# Substitutions in a minibinder against a Desulfitobacterium DUF4258 protein

The target is a DUF4258 domain-containing protein from Desulfitobacterium, or possibly one domain of it.

Target sequence: MCDLGIEGRCQNPVECEKRRLIFKAQNEKMLELFGHTEFELFKRAFKEKGFDSLKKDPKRTHSADRAYERAISEAEIRSVFKNGDIVEYYQGNGIKKMLLWGFHYLGRKKYRPIHVVLKKEMTESMWEIATVYDPRSQPWLWNKEIYSERICFCKKRFL

The site spans strands carrying Asp85, Val87, Trp101, Phe103 and Tyr111, neighbouring helices, and a loop carrying Glu145 and Ile146. A 65-residue minibinder meets it mainly through its first helix.

Starting binder: MKEKIVLKELNVELYEEDGKFYDKNGKLLTAKQRRELRIEAFKALRTPKADKDEIIKFLREAFSQ

Predicted complex (target, then binder):
């Protein structure tokens, strides 16, 4: 169910729930057919090569600006790749995308939720980080306290 | 061989051998089952009472890399 509330962004709760059911079924299929395998292959590559398994953005200011704006460190990204999981998978228009979800341990049983979006052109072998964020920045979009499941479907498209 | 793991907090019975987890019937957990188990373990860990060796040290570091 879409959780409207914090910023009143759900425009049509009945339609949103219909979309949620459709999306959940389709996403489960995409994960089964493609997503889990793609993520396992990515994790194997990352275990072997670390960040060298990722396509690097040659634009220096873009990389620096993205990391600064998001306040998400390499250590936090590494946490998602090591102990996280894929929660959404998309492909179309020659591009594959994974939404990864995980947590970064802060000590004393506290964790920070982190989302990492990976993208890759279907003809390429290496994934690239498209975006990284803390899902608590838009808490109405996600299941509370876990942030692993999309609960707002007011938009027609996501990744 | 396989070590039996009972997690009452999650109402789950598992077996572990060499970093791999199996259900009560001896079948290797699927990726979907591991995802669901990770979520339930995380929910338990965030409560004031985390038990059973910190939910088997957070499912052996999220099912070992």
């Amino acid at each position: 169910m879409c959780d409207l509330g914090i910023e009143g962004r759900c425009q049509n709760p009945v339609e949103c729930e219909k979309r949620r059911l459709i999306f959940k079924a389709q996403n489960e299929k995409m994960l089964e057919l493609f997503g889990h395998t793609e993520f396992e292959l990515f994790k194997r590559a990352f275990k072997e090569k670390g960040f060298d398994s990722l396509k690097k953005d040659p634009k220096r200011t873009h990389s620096a600006d993205r990391a600064y704006e998001r306040a998400i460190s390499e250590a936090e990204i590494r946490s998602v790749f090591k102990n996280g999981d894929i929660v959404e998978y998309y492909q179309g228009n020659g591009i594959k995308k994974m939404l990864l979800w995980g947590f970064h341990y802060l000590g004393r049983k506290k964790y920070r939720p982190i989302h990492v979006v990976l993208k890759k052109e279907m003809t390429e072998s290496m994934w690239e980080i498209a975006t990284v964020y803390d899902p608590r920045s838009q808490p109405w979009l996600w299941n509370k306290e876990i942030y692993s499941e999309r609960i707002c479907f007011c938009k027609k498209r996501f990744l | 061989m396989k070590e039996k793991i009972v997690l009452k907090e999650l109402n789950v019975e598992l077996y572990e051998e060499d970093g791999k987890f199996y259900d009560k019937n001896g079948k290797l957990l699927t990726a979907k089952q591991r995802r669901e188990l990770r979520i339930e373990a995380f929910k338990a860990l965030r409560t004031p009472k985390a038990d059973k060796d910190e939910i088997i040290k957070f499912l052996r570091e999220a099912f070992s890399q």

Every structure and binding outcome here comes from computation, with nothing measured. Substitutions are always in the binder, and each mutant is compared with the baseline, the best design so far.

## Ala62Asn

Loop residue Ala62 rests against target Asn83. Carrying Ala62Asn, the binder is predicted to bind about as well as the baseline. The asparagine lies against target Lys82 instead, apparently an even trade, and alanine stays.

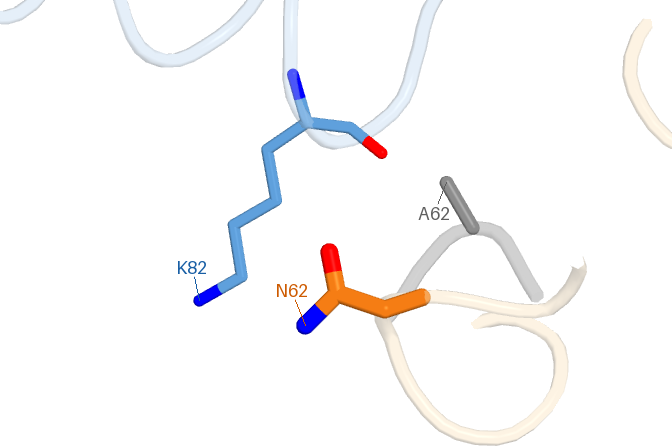
Ala62Asn beside target Lys82, with the old side chain gray, the new one orange and target residues blue, as in all close-ups. Only one of the repeated predictions is pictured each time, with dashes for its possible hydrogen bonds; the text goes by what most predictions agree on, which may be fewer bonds.

## Ile39Phe

Ile39, in the first helix, packs against target Trp101. With Ile39Phe installed, the design is expected to be a better binder. The ring keeps that contact and also reaches target Val87, Ile146 and Ser148, probably filling a largely hydrophobic patch more completely. This mutant becomes the baseline.

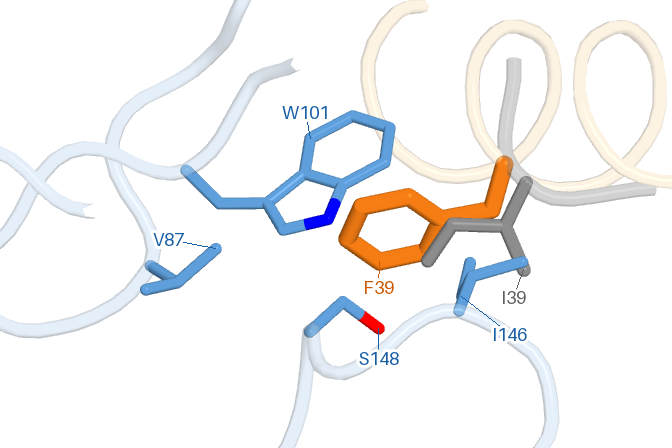
Ile39Phe with target Val87, Trp101, Ile146 and Ser148.

## Arg46Tyr

Helix residue Arg46 lies against target Tyr111 and hydrogen-bonds to the backbone of target Glu145. Arg46Tyr strongly disfavors binding in the model, and no reliable pose emerges. A rigid ring may be unable to reproduce arginine's reach to that backbone. Arg46 stays.

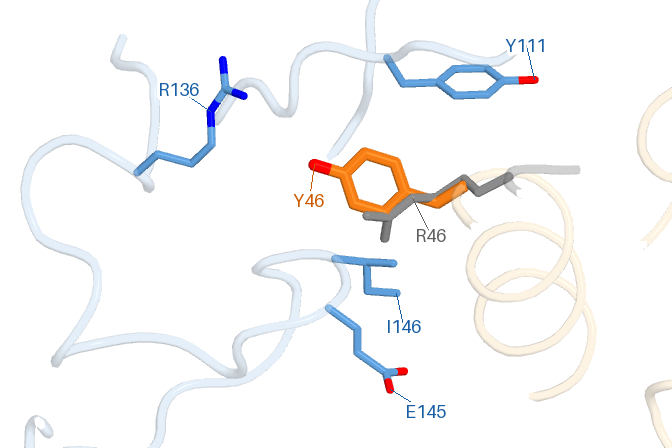
Arg46Tyr with target Tyr111, Arg136, Glu145 and Ile146.

## Lys32Pro + Arg34Glu

In the helix, Lys32 grazes target Glu28 and His36, and Arg34 grazes target Glu40. The pair sharply weakens predicted affinity, leaving the complex uncertain, and is dropped. Proline could disrupt the helix and glutamate could repel target Glu40, but their effects cannot be separated.

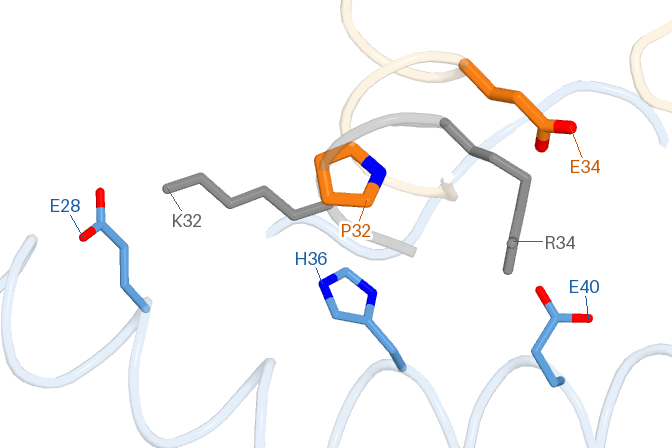
Lys32Pro + Arg34Glu with target Glu28, His36 and Glu40.

## Arg35Asn + Ala62Glu

Helix residue Arg35 forms a salt bridge with target Glu28 and packs against target Asp85, while Ala62 touches target Asn83. Carrying both substitutions, the binder is predicted to bind far worse than the baseline and has no dependable pose. Short, neutral asparagine cannot make the salt bridge, though either change could be responsible. Neither is kept.

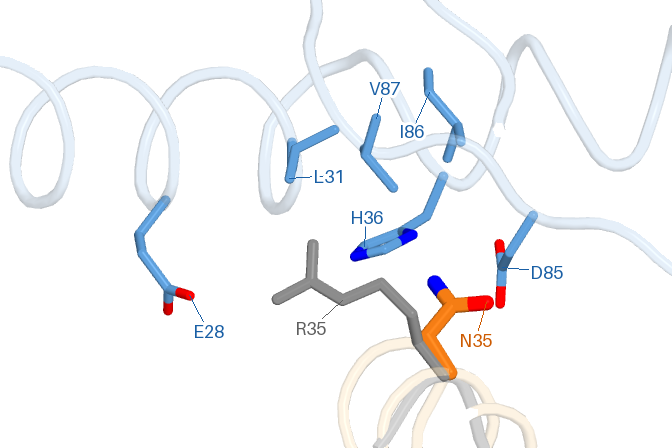
Arg35Asn, overlaid on the baseline pose, with target Glu28, Asp85 and their neighbours.

## Ala62Glu

Here only Ala62, next to target Asn83, changes. With Ala62Glu installed, the design is expected to be a far inferior binder, again without a trustworthy pose. This substitution alone is enough to explain the previous loss, so the effect of Arg35Asn remains unknown. Since asparagine was tolerated in the starting design, glutamate's charge or extra length may be the problem. Ala62 stays.

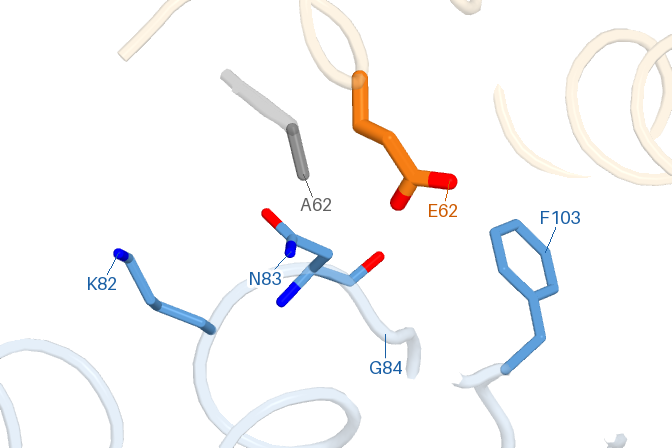
Ala62Glu with target Lys82, Asn83, Gly84 and Phe103.

## Glu61Tyr

Loop residue Glu61 packs against target Lys82 and forms a salt bridge with it. Glu61Tyr heavily disfavors modelled binding, and the binder cannot be placed with confidence. Losing the charge pair is a plausible cause, as is the ring's bulk. Glu61 is retained.

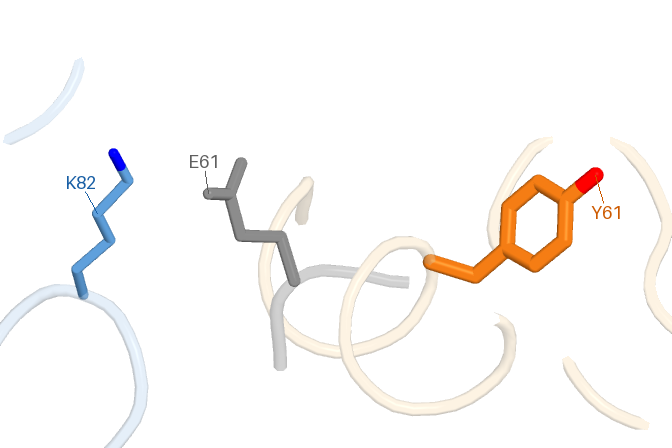
Glu61Tyr, overlaid on the baseline pose, beside target Lys82.

## Arg38Met + Phe58Tyr

Helix residue Arg38 forms a salt bridge with target Asp85, hydrogen-bonds to the backbone of target Asn83 and Gly84, and touches target Trp101, but sits near the like charge of target Lys43. Loop residue Phe58 packs against target Asn83 and Phe103.

Together the substitutions improve predicted affinity. Met38 keeps only packing against target Gly84 and Asp85, while Tyr58 preserves the ring's contacts and adds a hydrogen bond to the target Asn83 backbone. That bond, relief of charge repulsion, or both may account for the gain. Both substitutions enter the baseline.

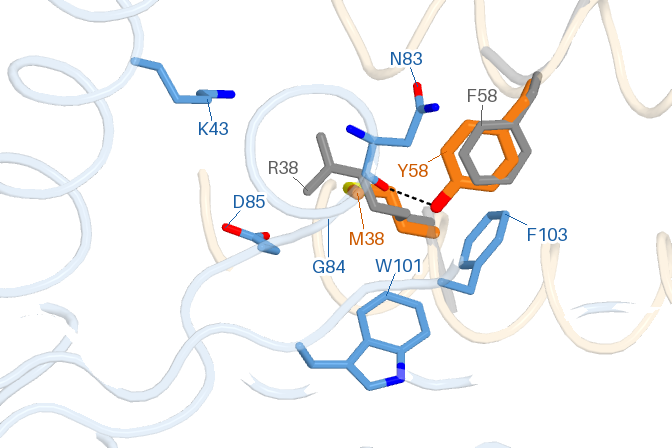
Arg38Met + Phe58Tyr with target Lys43, Asn83, Gly84, Asp85, Trp101 and Phe103.

## Ala31Leu + Glu61Arg

Helix residue Ala31 touches target His36, and Glu61 pairs with target Lys82. Carrying these substitutions, the binder is computed to bind much worse than the baseline, with no credible pose. Arginine would put a positive charge beside target Lys82, and leucine may crowd the histidine. The pair is discarded.

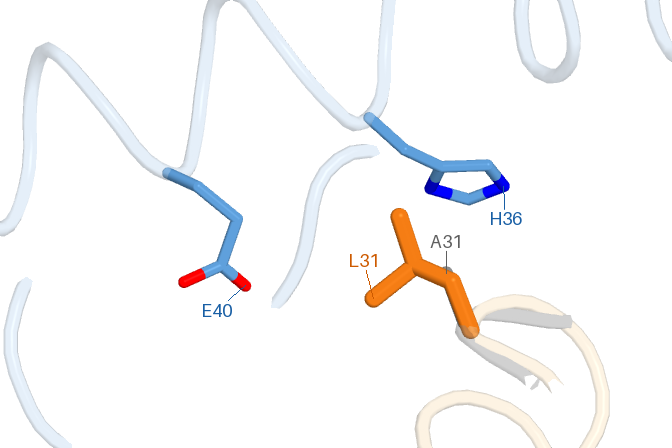
Ala31Leu, overlaid on the baseline pose, with target His36 and Glu40.

## Arg46Tyr with Met38 and Tyr58 present

In this baseline, Arg46 still contacts target Tyr111 and the target Glu145 backbone. With Arg46Tyr installed, the design is again predicted to be a much poorer binder. This time a pose is obtained, in which tyrosine packs against target Tyr111 but lacks the hydrogen bond. Packing alone seems insufficient, and arginine stays.

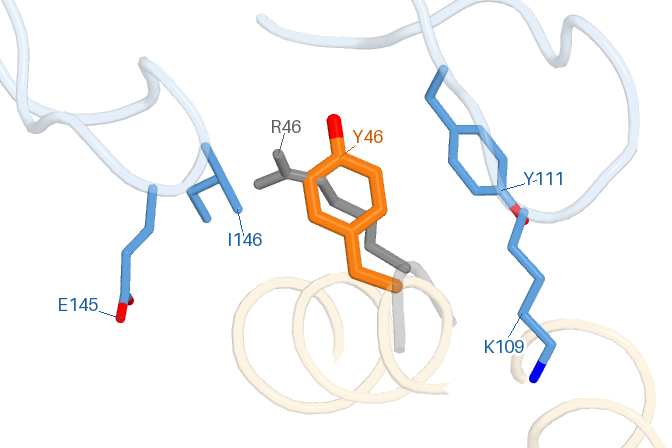
Arg46Tyr with target Lys109, Tyr111, Glu145 and Ile146.

## Lys32His

Lys32 makes only glancing contact with target Glu28 and His36. Lys32His strongly disfavors predicted binding. The pose shifts, leaving the histidine loosely near target Asn143 and Glu149. Binder Ala31 loses target His36, and binder Arg35 trades its salt bridge with target Glu28 for one with target Asp85. The lysine's slight contacts do not explain so large an effect, though its charge may help orient the helix. Lys32 stays.

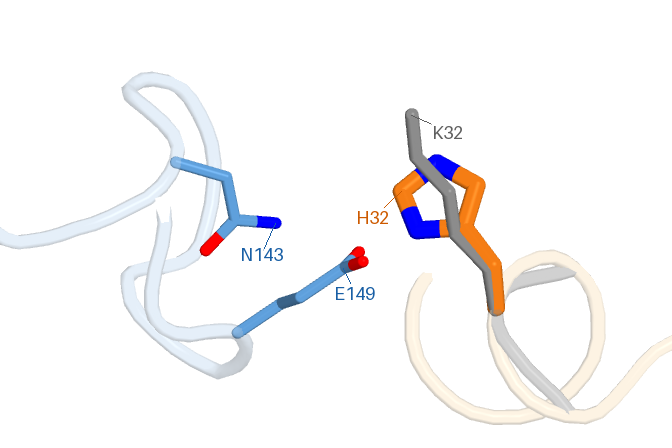
Lys32His with target Asn143 and Glu149, the baseline binder overlaid on the new pose.

## Ala31Tyr + Ala62Asp

Ala31 rests on target His36 and Ala62 on target Asn83. Replacing both greatly weakens computed affinity and leaves the pose unresolved. Tyrosine may be too large, and aspartate repeats the negative charge of Ala62Glu, but neither is tested alone. Both alanines remain.

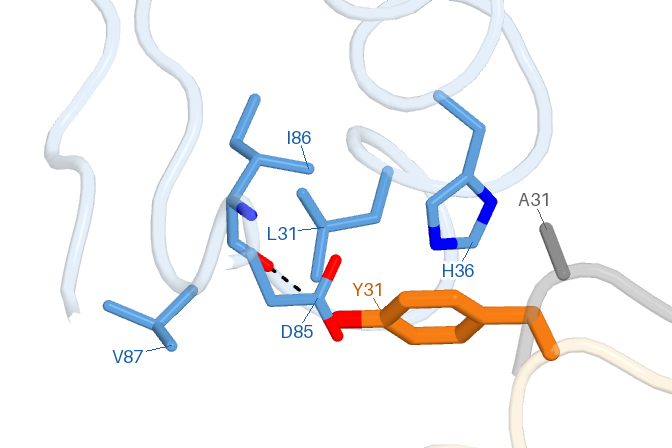
Ala31Tyr with target Leu31, His36, Asp85, Ile86 and Val87.

## Ala31Leu + Phe42Tyr

Ala31 contacts target His36, while helix residue Phe42 nestles among target Trp101, Phe103, Tyr111 and Ile146. Carrying this pair, the binder is expected to bind worse than the baseline. Both new residues keep the same partners, so the contacts offer no explanation. A hydroxyl in hydrophobic surroundings or crowding by leucine could be costly. Neither is adopted.

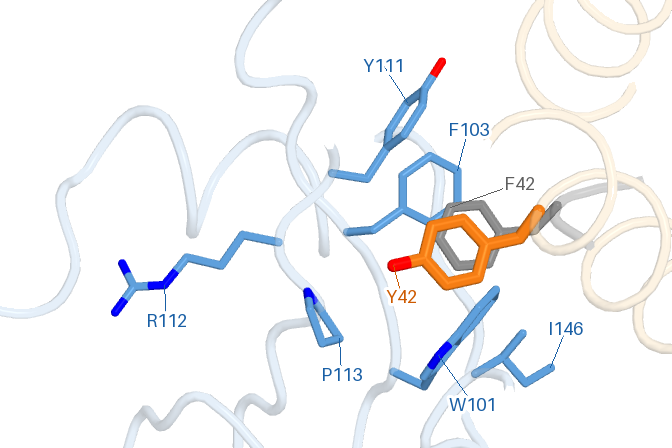
Phe42Tyr with target Trp101, Phe103, Tyr111, Ile146 and their neighbours.

## Arg35Tyr + Ala50Met

Arg35 pairs with target Glu28 and lies against target Asp85, and loop residue Ala50 hydrogen-bonds through its backbone to target Lys109. With both replaced, the design is modelled as a far weaker binder that lacks a reliable pose. Tyrosine removes a positive charge between acidic residues, which may matter, although methionine could also disturb the loop. The baseline is unchanged.

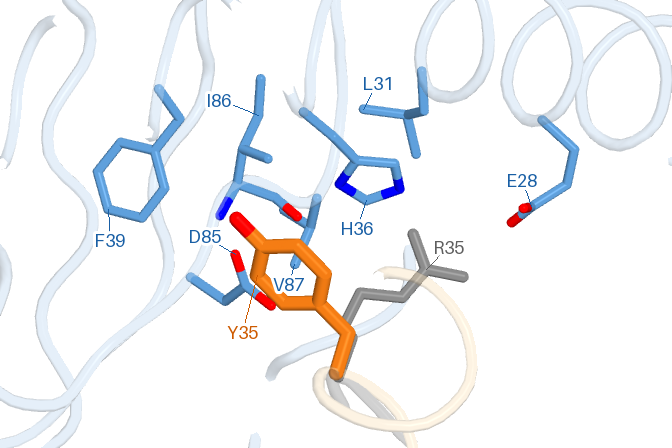
Arg35Tyr, overlaid on the baseline pose, with target Glu28, Asp85 and their neighbours.

## Phe42Trp + Tyr58Phe

Phe42 sits in the target's aromatic cluster, and Tyr58 packs against target Asn83 and Phe103 while hydrogen-bonding to the former's backbone. The combination strongly disfavors predicted binding, yields no convincing pose and is dropped. Phenylalanine at 58 was compatible with a pose in earlier baselines, which suggests tryptophan overfills the cluster, though the lost hydroxyl may contribute.

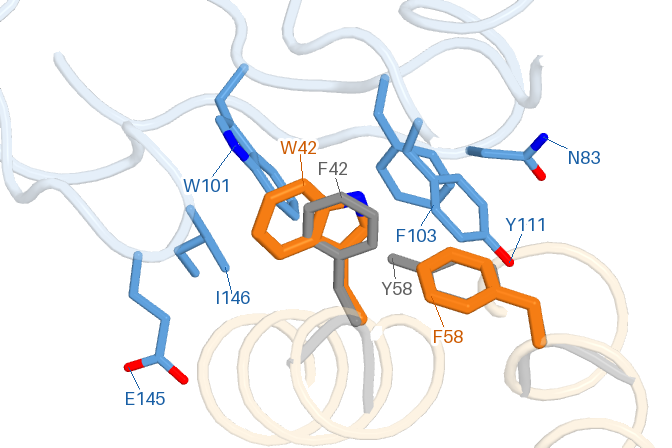
Phe42Trp + Tyr58Phe, overlaid on the baseline pose, with target Asn83, Trp101, Phe103, Tyr111 and Ile146.

## Lys32Arg

Lys32 lightly brushes target Glu28 and His36. Lys32Arg leaves predicted affinity essentially as is, and arginine brushes the same residues. Set beside Lys32His, this suggests a preference for a long, positively charged side chain. The baseline keeps lysine.

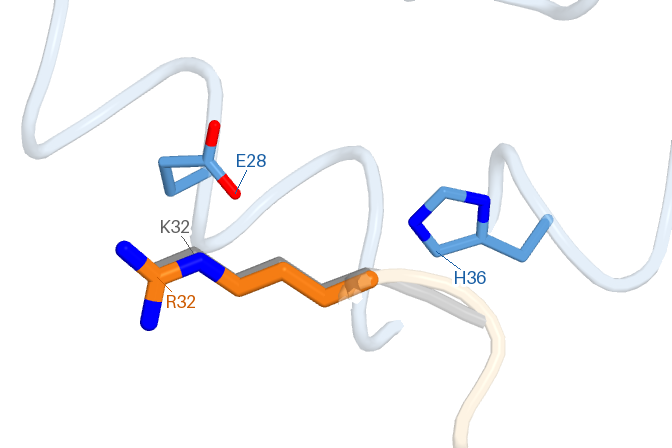
Lys32Arg with target Glu28 and His36.

## Lys43Trp

The binder's Lys43, in the helix, lies along target Glu145 and Ile146. Carrying Lys43Trp, the binder is predicted to bind far worse than the baseline, and its placement becomes uncertain. A slender, positive side chain probably suits this acidic loop better than a broad, neutral ring. Lysine stays.

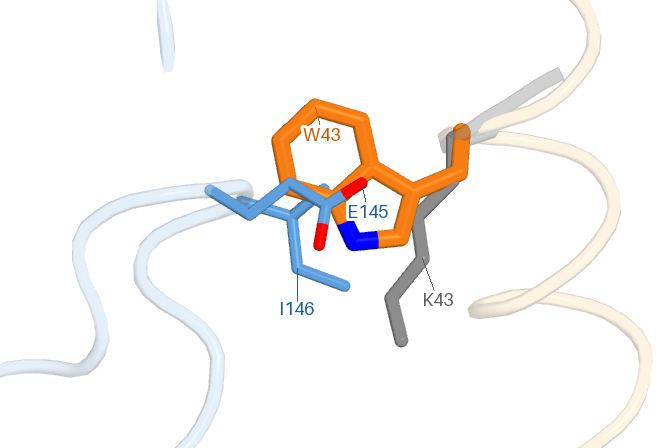
Lys43Trp, overlaid on the baseline pose, with target Glu145 and Ile146.

## Lys43Arg + Tyr58Glu

Binder Lys43 contacts target Glu145 and Ile146, and Tyr58 contacts target Asn83 and Phe103. With both substitutions installed, the design is expected to be a much worse binder, with no dependable pose. Glutamate removes a ring and sets a charge beside target Phe103, making it the likelier cause, but arginine is not tested separately. Neither is carried forward.

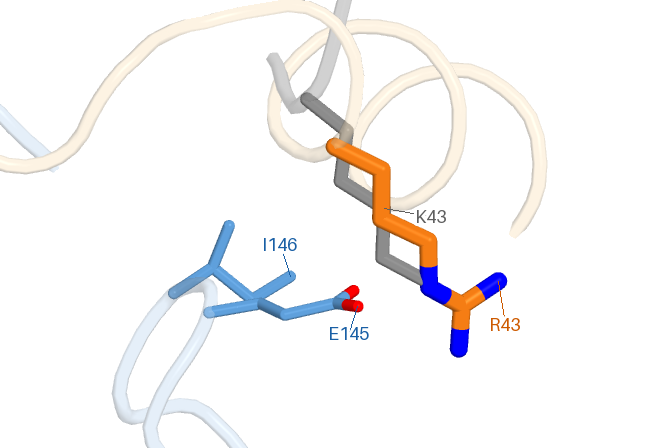
Lys43Arg with target Glu145 and Ile146.

## Met38Lys + Ala44Leu

Met38 packs against target Gly84 and Asp85, while helix residue Ala44 has no consistent target contact. Met38Lys + Ala44Leu favors binding in the prediction and becomes the baseline.

Lys38 restores the salt bridge to target Asp85 and the hydrogen bond to the target Gly84 backbone, despite nearby target Lys43. Binder Lys32 takes over from Arg35 in pairing with target Glu28, Arg35 hydrogen-bonds to the target Ile86 backbone, and binder Ser64 hydrogen-bonds to target Lys47. Leu44 still makes no steady contact. The new polar interactions may explain the gain, but leucine could also help by stabilizing the binder.

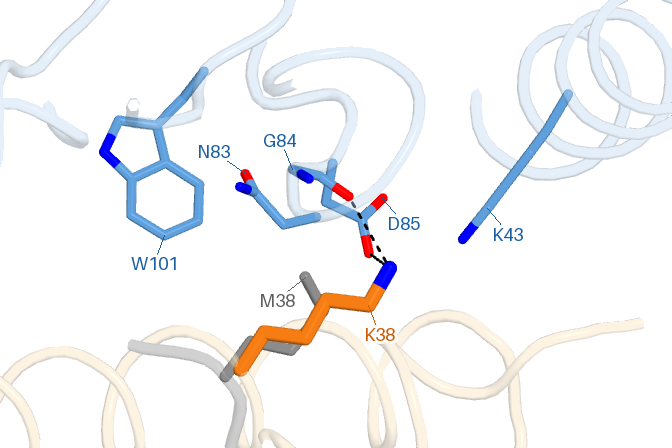
Met38Lys with target Lys43, Asn83, Gly84, Asp85 and Trp101.

## The final design

The best design differs from the start by Arg38Lys + Ile39Phe + Ala44Leu + Phe58Tyr. It is predicted to bind far better than the starting binder, with a confidently modelled interface.

Final binder: MKEKIVLKELNVELYEEDGKFYDKNGKLLTAKQRRELKFEAFKLLRTPKADKDEIIKYLREAFSQ

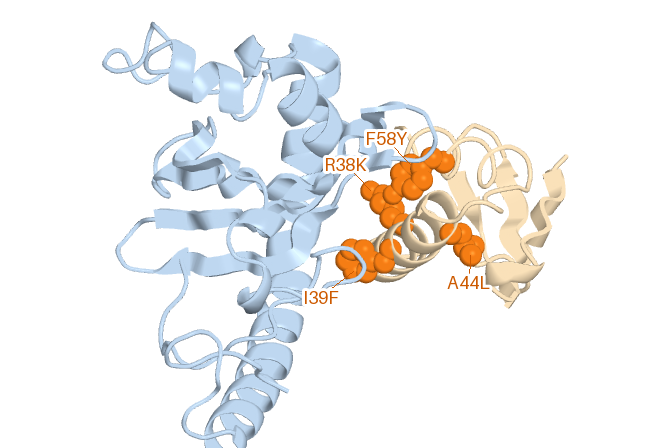
The final complex, with the target pale blue, the binder pale orange and side chains that differ from the start as orange spheres.

## What this target wants from a binder

The predictions favor an aromatic core, with phenylalanines at binder positions 39 and 42 covering the surface around target Trp101 and Ile146, and Tyr58 against target Asn83 and Phe103. Ile39Phe is the only gain traced to a single substitution.

Around that core, they favor long, positive binder side chains: lysine or arginine at 32 near target Glu28, Arg35 and Lys38 by target Asp85, and Lys43 and Arg46 by target Glu145. Position 38 looks adaptable, since arginine, methionine and lysine each appear in a baseline. In the binder's loop, they favor keeping Glu61, which pairs with target Lys82 in earlier baselines, and a small, neutral residue at 62.

The clearest changes to avoid are histidine at 32, tryptophan at 43, tyrosine at 46 or 61, and glutamate at 62, each predicted to weaken binding greatly on its own. Enlarging Ala31 or Phe42, replacing Arg35 and putting glutamate at 58 also look unfavorable, though that evidence comes only from double mutants.